# Fitting a minibinder to an SgcJ/EcaC family oxidoreductase

A tryptophan stands out from a helix on the surface of this target, an SgcJ/EcaC family oxidoreductase from Actinomycetota. Around its broad ring lie small alanines and glycines, a strand carrying two methionines, and a loop with an arginine.

The target sequence: MPTFAEPREIVDAFAAALNAKDADAVGEIFSGDAEFVNIAGMRMGGRDAIVAGHAWAFSGPLRGSRVSFDQVDELPVTEDVAVLHGHCLRERLPDAPENTLPPGTSVLVFVARRGSDGWRAVAATNVTEAPLPSS

The starting binder, 66 residues long: MMTKFERVLELQIQLFRALQNGDSPEYKEELIRQIRELAAQDDDPDSEDVKEMVESFFPFIGVEER

In silico complex, binder last:
Amino acid sequence: MPTFAEPREIVDAFAAALNAKDADAVGEIFSGDAEFVNIAGMRMGGRDAIVAGHAWAFSGPLRGSRVSFDQVDELPVTEDVAVLHGHCLRERLPDAPENTLPPGTSVLVFVARRGSDGWRAVAATNVTEAPLPSS
Amino acid sequence: MMTKFERVLELQIQLFRALQNGDSPEYKEELIRQIRELAAQDDDPDSEDVKEMVESFFPFIGVEER
Repeated sequence: MPTFAEPREIVDAFAAALNAKDADAVGEIFSGDAEFVNIAGMRMGGRDAIVAGHAWAFSGPLRGSRVSFDQVDELPVTEDVAVLHGHCLRERLPDAPENTLPPGTSVLVFVARRGSDGWRAVAATNVTEAPLPSS
Repeated sequence: MMTKFERVLELQIQLFRALQNGDSPEYKEELIRQIRELAAQDDDPDSEDVKEMVESFFPFIGVEER
């Protein structure tokens, strides 16, 4: 498993794993008991669910997607806990299948914890930047 | 008009939420039935994509495929 020396490396690894469509690599940035909530509000409890949920997403709605983070802010909570806010841009690749999700933006929040093997995400939530209802 | 892929994706999200919220077994089983019915059809350009997405979904939610 990779070793993360700084909390920000979690965000870079997440983008790299998504762009590689590598669900196991996604799971490797999370602790074994971590939880992830995606843009549809689907809560994945534990690393295995996070891996399986991303494998599902890569077989379907995210198959033709590319993600990047144009802003990452770190909020240190303790010397061993940090919160990361990443502004995520989701784009369609030039050859994306027609059924790939349309482009969009979100704020991805990670809670990172330092352990003996470096930093790991213990929680993450992906919040879609959506228009207000009836706007 | 929604494509079959979009209909299955929406049903999968609804089923996941139903499991997460502890909805009735009858509602969850109806969603499973609709997903399987759509995945069994081979008459659309996205039929192979739908089958792949459904195949990966059941391990994700812990429902054994039958």

The binder meets this site with two helices. From helix 1, L9 and Q12 contact the tryptophan, target W56, while F16 and Q20 reach the target's G41–M44 strand. From helix 3, S56, F57 and F60 also gather around target W56, and D49 forms a salt bridge with target R63.

All structures here are computed rather than measured, as is every verdict on whether a change strengthens, weakens or maintains binding. Each design adds script-chosen substitutions to the best binder so far, called the parent, and they are carried forward only if the design outperforms it.

## 1. F16Y+D46Y+E52K

Binder F16 rests on target M42 and R43, while D46, in a loop, grazes target N99 and E52 grazes target S59. The design underperforms in silico. Y16 adds a hydrogen bond to the target's R43 backbone and Y46 lies against target E98 and N99. However, Q20 and S56 lose their bonds to target G41 and S59, which may outweigh the gains.

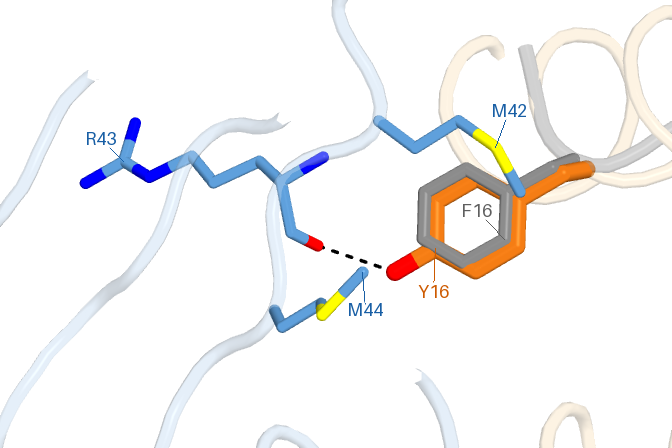
F16Y beside target M42, R43 and M44, with the old side chain gray, the new one orange and target residues blue. Each close-up shows one of several predicted models, with close polar atoms joined by dashes; the text counts only contacts that most of the models share.

## 2. F16H+S56N

F16 changes again, now with S56, which touches target W56 and hydrogen-bonds to target S59. Predicted binding is improved, and this design becomes the parent. H16 keeps the old ring's contacts and bonds to the target's R43 backbone, although Q20 loses its bonds to the strand. N56 keeps the serine's interactions and also lies against target S59. Both side chains seem suited to a surface offering packing and polar partners together, but their contributions cannot be separated.

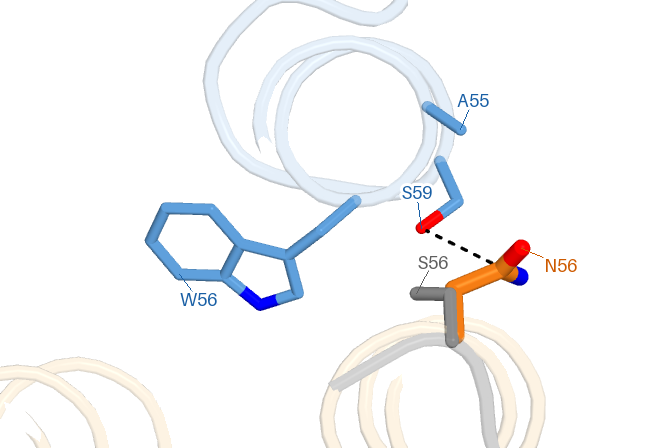
S56N with target A55, W56 and S59.

## 3. S47A+F60W

S47, in helix 3, makes no lasting contact, whereas F60 nestles among target M42, M44, A52, G53 and W56. The pair is predicted to be strongly deleterious, and no reliable bound arrangement emerges. The larger ring might crowd the site, or the serine might stabilize the start of its helix, as serines often do.

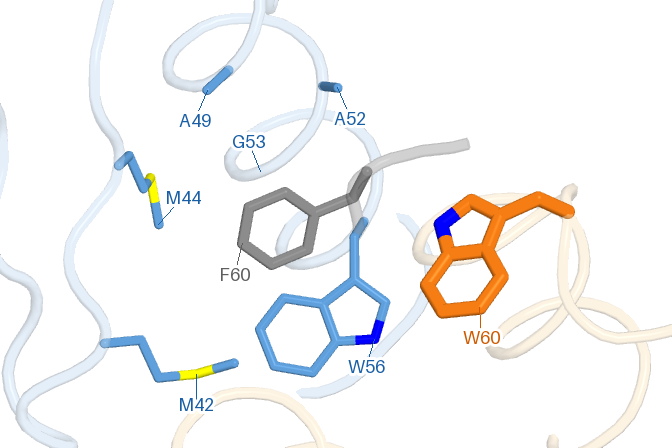
F60W laid onto the parent's pose, among target M42, M44, A52, G53 and W56.

## 4. Q14E+N56K

Q14 in helix 1 has no steady partner, and N56 sits against target W56 and S59. Predicted binding falls sharply, leaving the binder without a convincing placement. A long, charged lysine is plausibly a poor substitute for a short amide beside the tryptophan, though Q14E may contribute.

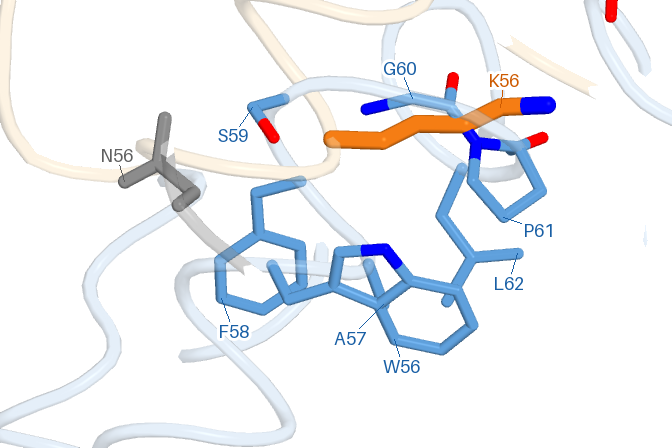
N56K superimposed on the parent's pose, near target W56, S59, G60 and P61.

## 5. L9N+M53R

L9 covers target W56 and P61, and M53 in helix 3 contacts target W56 and G60. These substitutions are expected to reduce affinity greatly. The complex cannot be modelled with confidence, probably because polar and charged groups replace the hydrophobic cover around the tryptophan.

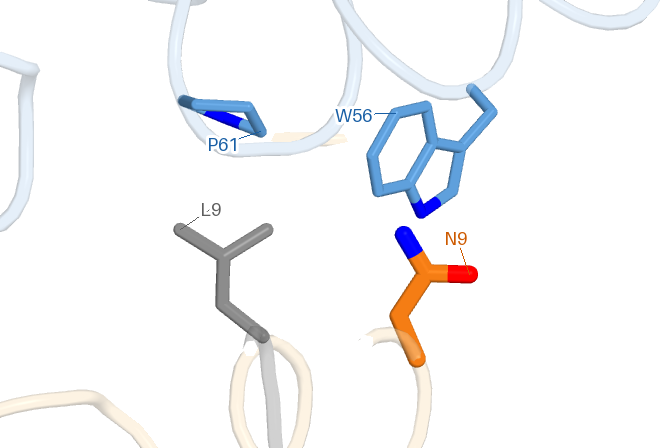
L9N placed on the parent's pose, with target W56 and P61.

## 6. L9E+Q20H

The same leucine, on target W56 and P61, changes along with Q20, which only brushes target R43. This design falls far behind the parent in silico. The binder adopts a different pose, with E9 grazing target M42 and H20 grazing target E35. Burying a carboxylate against tryptophan and proline is costly, which could explain the move.

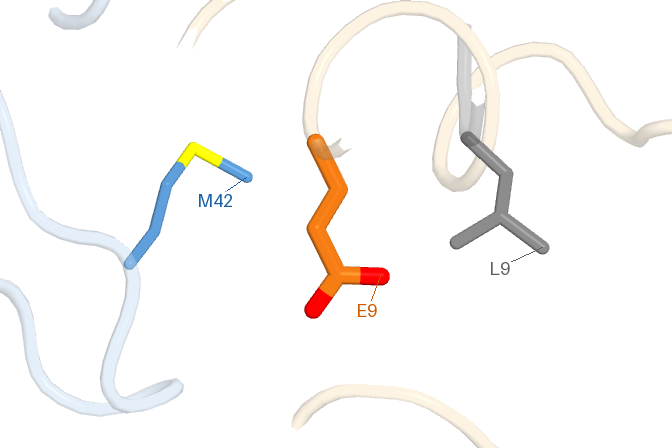
L9E near target M42, with the parent laid onto the new pose.

## 7. R17I+F60M

R17 in helix 1 lightly touches target A40, and F60 spans the target's strand and helix. Predicted binding is reduced. M60 still reaches target A52, G53 and W56 but loses M42 and M44, while I17 only skims target A40 and G41. Although Q20 regains its backbone bonds, a flexible methionine may not bridge the site as a flat ring does.

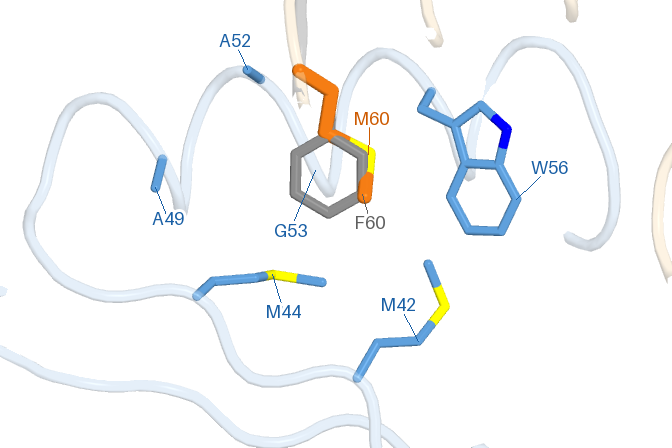
F60M among target M42, M44, A52, G53 and W56.

## 8. E6D+R17H+I61V

Neither E6 in helix 1 nor I61 in helix 3 steadily contacts the target, and R17 has just its glancing contact with target A40. The combination is expected to enhance affinity, so all three pass into the new parent. H17 hydrogen-bonds to the backbone of target A40, Q20 recovers its bond to target R43, and N56 adds contact with target A55. Better backbone recognition is a likely reason, though the other two substitutions could act indirectly.

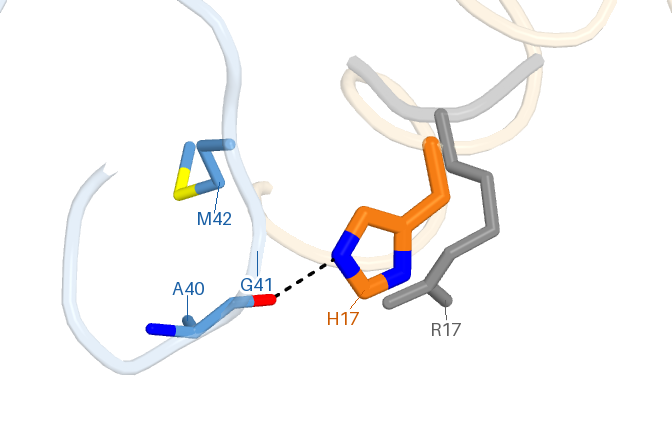
R17H beside target A40, G41 and M42.

## 9. H16D+E52Q

H16 lies on target M42 and R43 and bonds to the strand's backbone, while E52 rests against target S59. The design underperforms badly in silico, with no dependable pose. Aspartate might seem a match for the target's arginine, but it lacks a ring to cover the methionine and may be too short to preserve the backbone bond.

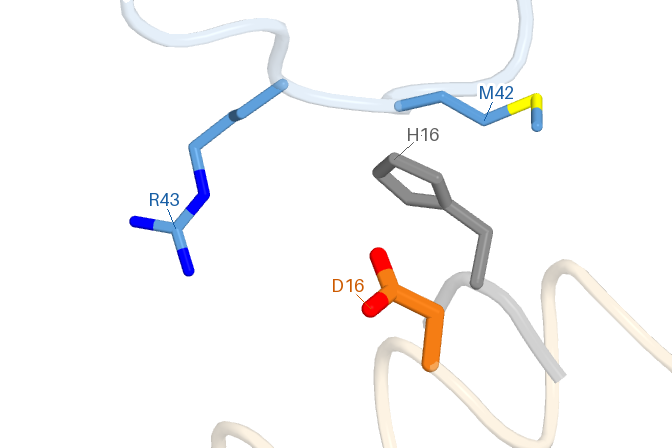
H16D overlaid on the parent's pose, with target M42 and R43.

## 10. H16Y+D49E+F60Y

H16 holds the target strand, D49 pairs with target R63, and F60 sits between the target's methionines and W56. A large loss of affinity is predicted. Y60 bonds to the backbone of target R43 but leaves W56, and E49 loses the salt bridge. Y16 keeps its backbone bond, yet its neighbors H17 and Q20 lose theirs. The three longer side chains apparently disturb the fit across the interface.

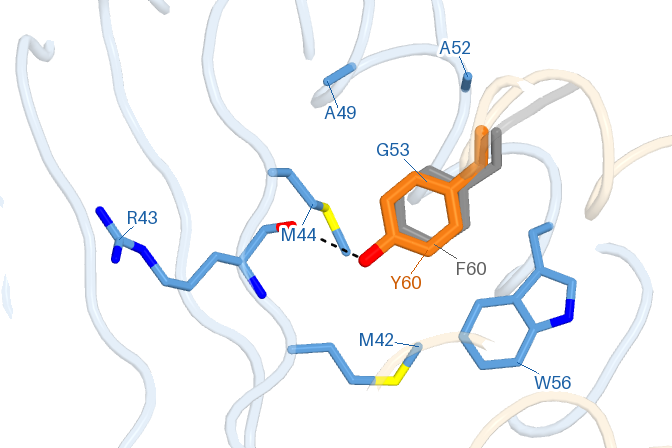
F60Y with target M42, R43, M44, A52, G53 and W56.

## 11. Q14K+E52V+F60W

Q14 has no regular contact, E52 leans on target S59, and F60 fills the hollow beside target W56. Together the substitutions are predicted to be neutral, and the parent stays. W60 retains all the phenylalanine's partners and I13 gains target M42, while V52 and N56 pack less against target S59. Tryptophan can evidently fit, so bulk alone is unlikely to explain design 3.

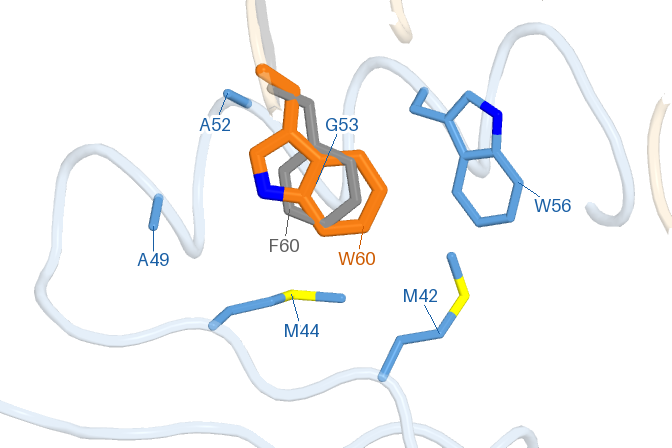
F60W amid target M42, M44, A52, G53 and W56.

## 12. I13W+F60N

I13 in helix 1 sits on target A40, and F60 occupies its largely nonpolar hollow. Predicted binding is greatly reduced, and no trustworthy complex results. A small, polar asparagine probably leaves the hollow unfilled, while tryptophan may be too large for position 13.

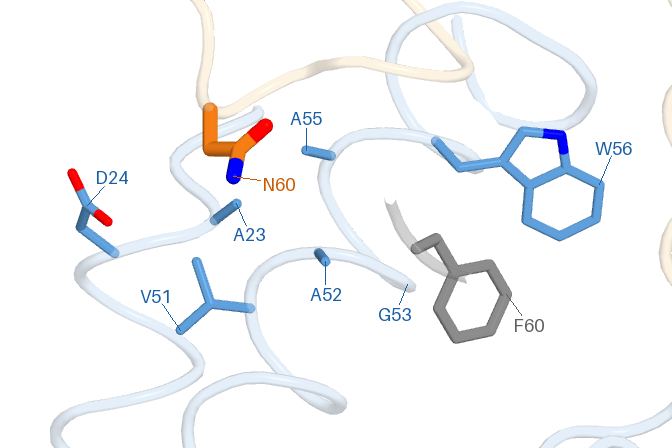
F60N laid onto the parent's pose, near target A52, G53, A55 and W56.

## 13. M53Q+F60Y

M53 contacts target G60, and binder F60 reaches from the target's methionines to W56. The result in silico is much poorer than the parent. Q53 gains a hydrogen bond to target N99 and E52 a salt bridge to target R63, but Y60 keeps only target A52 and G53, and H16 loses its backbone bond. Both Y60 designs lose that residue's contact with target W56, suggesting that the hydroxyl displaces the ring.

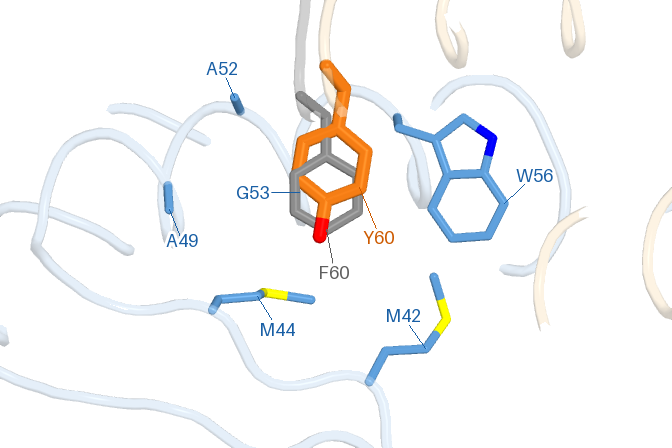
F60Y shown with target M42, M44, A52, G53 and W56.

## 14. F5L+I13Y+H16Y

Along helix 1, F5 touches target G60 and N99, I13 touches target A40, and H16 touches target M42 and R43. This set is predicted to be highly deleterious. L5 retains only target N99, Y13 hardly reaches target A40, and H17 and Q20 lose backbone bonds. Every Y16 design has lost a neighboring bond to the strand, so tyrosine may hold the helix too far away.

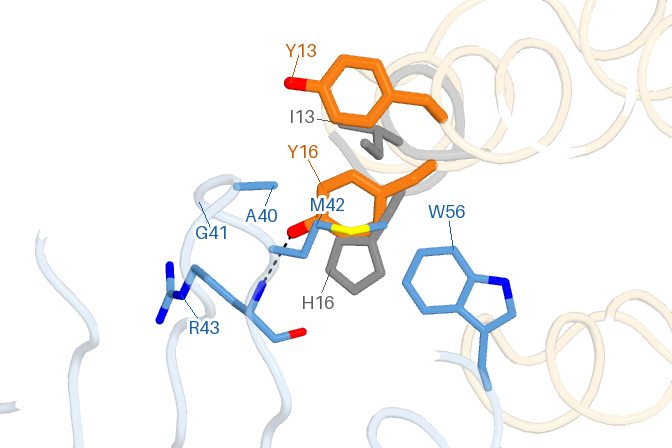
H16Y and I13Y with target A40, G41, M42, R43 and W56.

## 15. F5L+Q20E

F5 lies against target G60 and N99, and Q20 bonds to the backbone of target G41 and R43. Expected affinity drops steeply. L5 again loses target G60, and E20 merely brushes target R43, even though H17 gains some packing. Unlike glutamine, charged glutamate cannot donate a hydrogen bond to a backbone carbonyl, which may account for part of the loss.

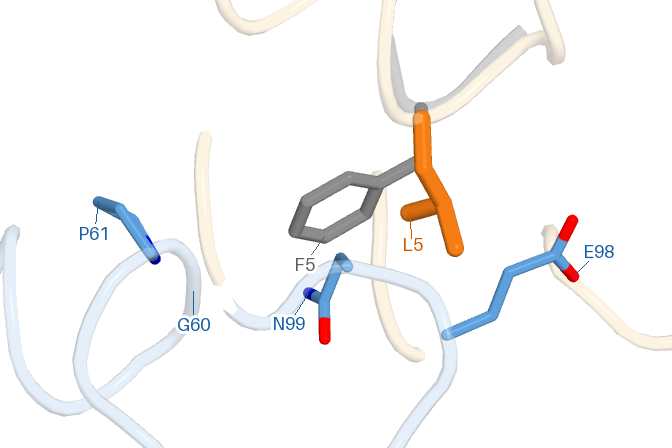
F5L near target G60, P61, E98 and N99.

## 16. Q20M+N56Y

Both original residues are hydrogen-bonding amides: Q20 engages the target strand, and N56 bonds to target S59 beside A55 and W56. The design underperforms by a wide margin in silico, and its placement is uncertain. Methionine cannot reproduce glutamine's bonds, and tyrosine may crowd the target helix.

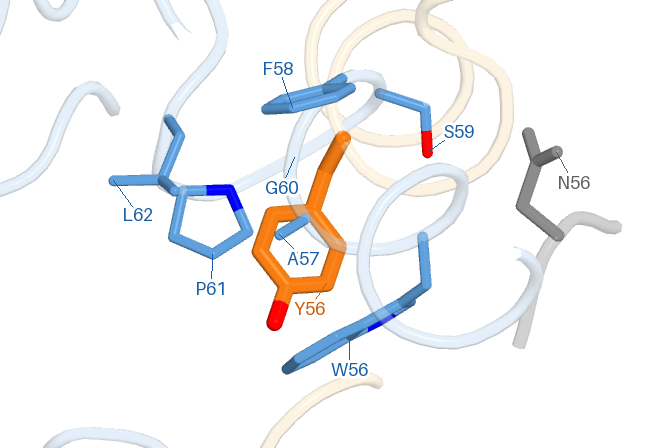
N56Y superimposed on the parent's pose, beside target W56, S59, G60 and P61.

## 17. F5W+L9M

F5 covers target G60 and N99, next to L9 on target W56 and P61. Binding is predicted to be far weaker, with no credible pose. Both replacements are hydrophobic, so shape presumably matters at one or both positions, though there are no contacts to show how.

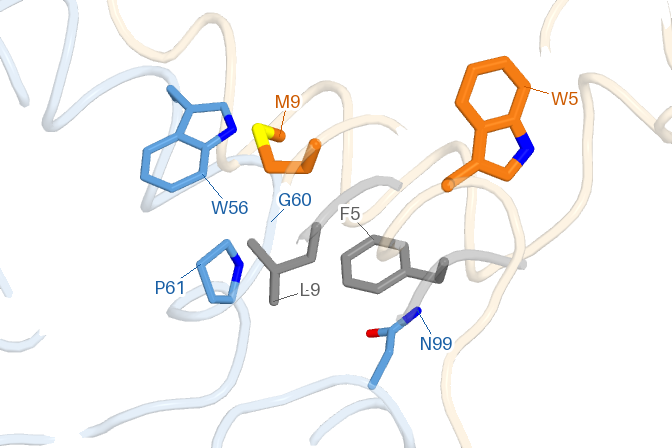
F5W and L9M placed on the parent's pose, with target W56, G60, P61 and N99.

## 18. P59K+F60W

P59 in helix 3 has no steady target contact, and adjacent F60 touches target M42, M44, A52, G53 and W56. The design outperforms the parent in silico and replaces it. W60 keeps the same partners, I13 gains target M42, and K59 makes no lasting contact. The changes resemble those in neutral design 11, so contacts alone do not explain the gain. Removing a proline may steady the helix and help seat the larger ring.

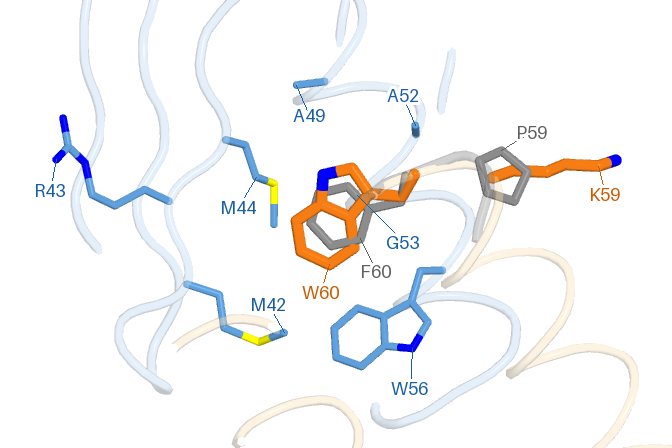
F60W and P59K with target M42, M44, A52, G53 and W56.

## 19. H16V+Q20N

H16 and Q20 both lie against the target strand and hydrogen-bond to its backbone. Shortening them is expected to reduce affinity severely. V16 still touches target M42 and N20 touches target R43, but neither bonds to the backbone. Valine has no polar side-chain group, and asparagine probably lacks the reach.

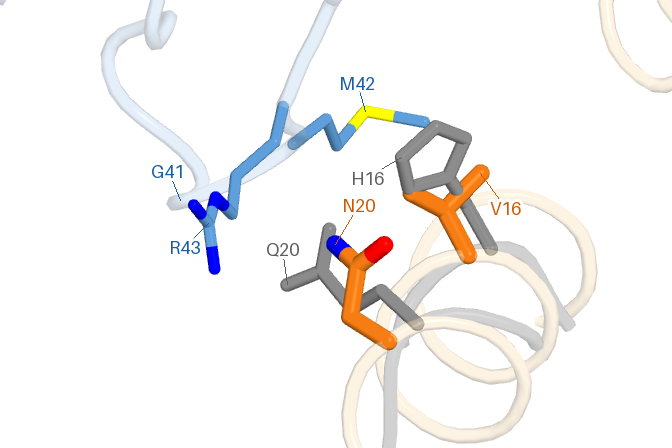
Q20N and H16V beside target G41, M42 and R43.

## What this target wants from a binder

Design 18 is the best overall, with a confidently modelled interface and predicted binding far better than the start. It carries E6D+F16H+R17H+S56N+P59K+F60W+I61V.

Its sequence: MMTKFDRVLELQIQLHHALQNGDSPEYKEELIRQIRELAAQDDDPDSEDVKEMVENFFKWVGVEER

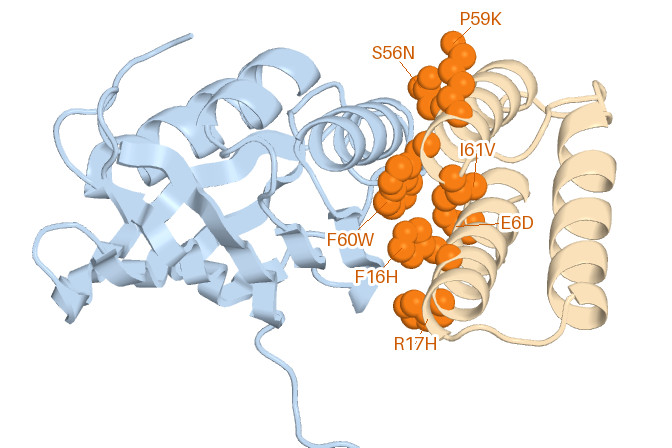
The final complex, with the target pale blue, the binder pale orange and side chains that differ from the start as orange spheres.

The predictions favor a closely fitted, mostly hydrophobic collar around target W56, made of binder L9, Q12, N56, F57 and W60, with F5 and M53 on the adjoining loop. Position 60 does best with phenylalanine or tryptophan, which bridge the target's methionines and helix; tryptophan came out ahead only when binder P59 was also replaced. Position 56 suits a compact polar residue that bonds to target S59. Q12 and F57 were never varied, so their importance is inferred from contacts alone.

Along target A40 to R43, the predictions favor side chains that hydrogen-bond to the backbone at the proper distance: histidines at binder positions 16 and 17 and glutamine at 20, with I13 packing alongside. At the other edge, binder D49 supplies a salt bridge to target R63.

Because substitutions always came in groups, individual warnings are tentative. The predictions argue against polar residues at position 9, resizing F5, bulky rings at 13, long or bulky residues at 56, and tyrosine or nonaromatic residues at 60. They also disfavor tyrosine, aspartate or valine at 16, and any replacement at 20 that gives up glutamine's reach or its amide.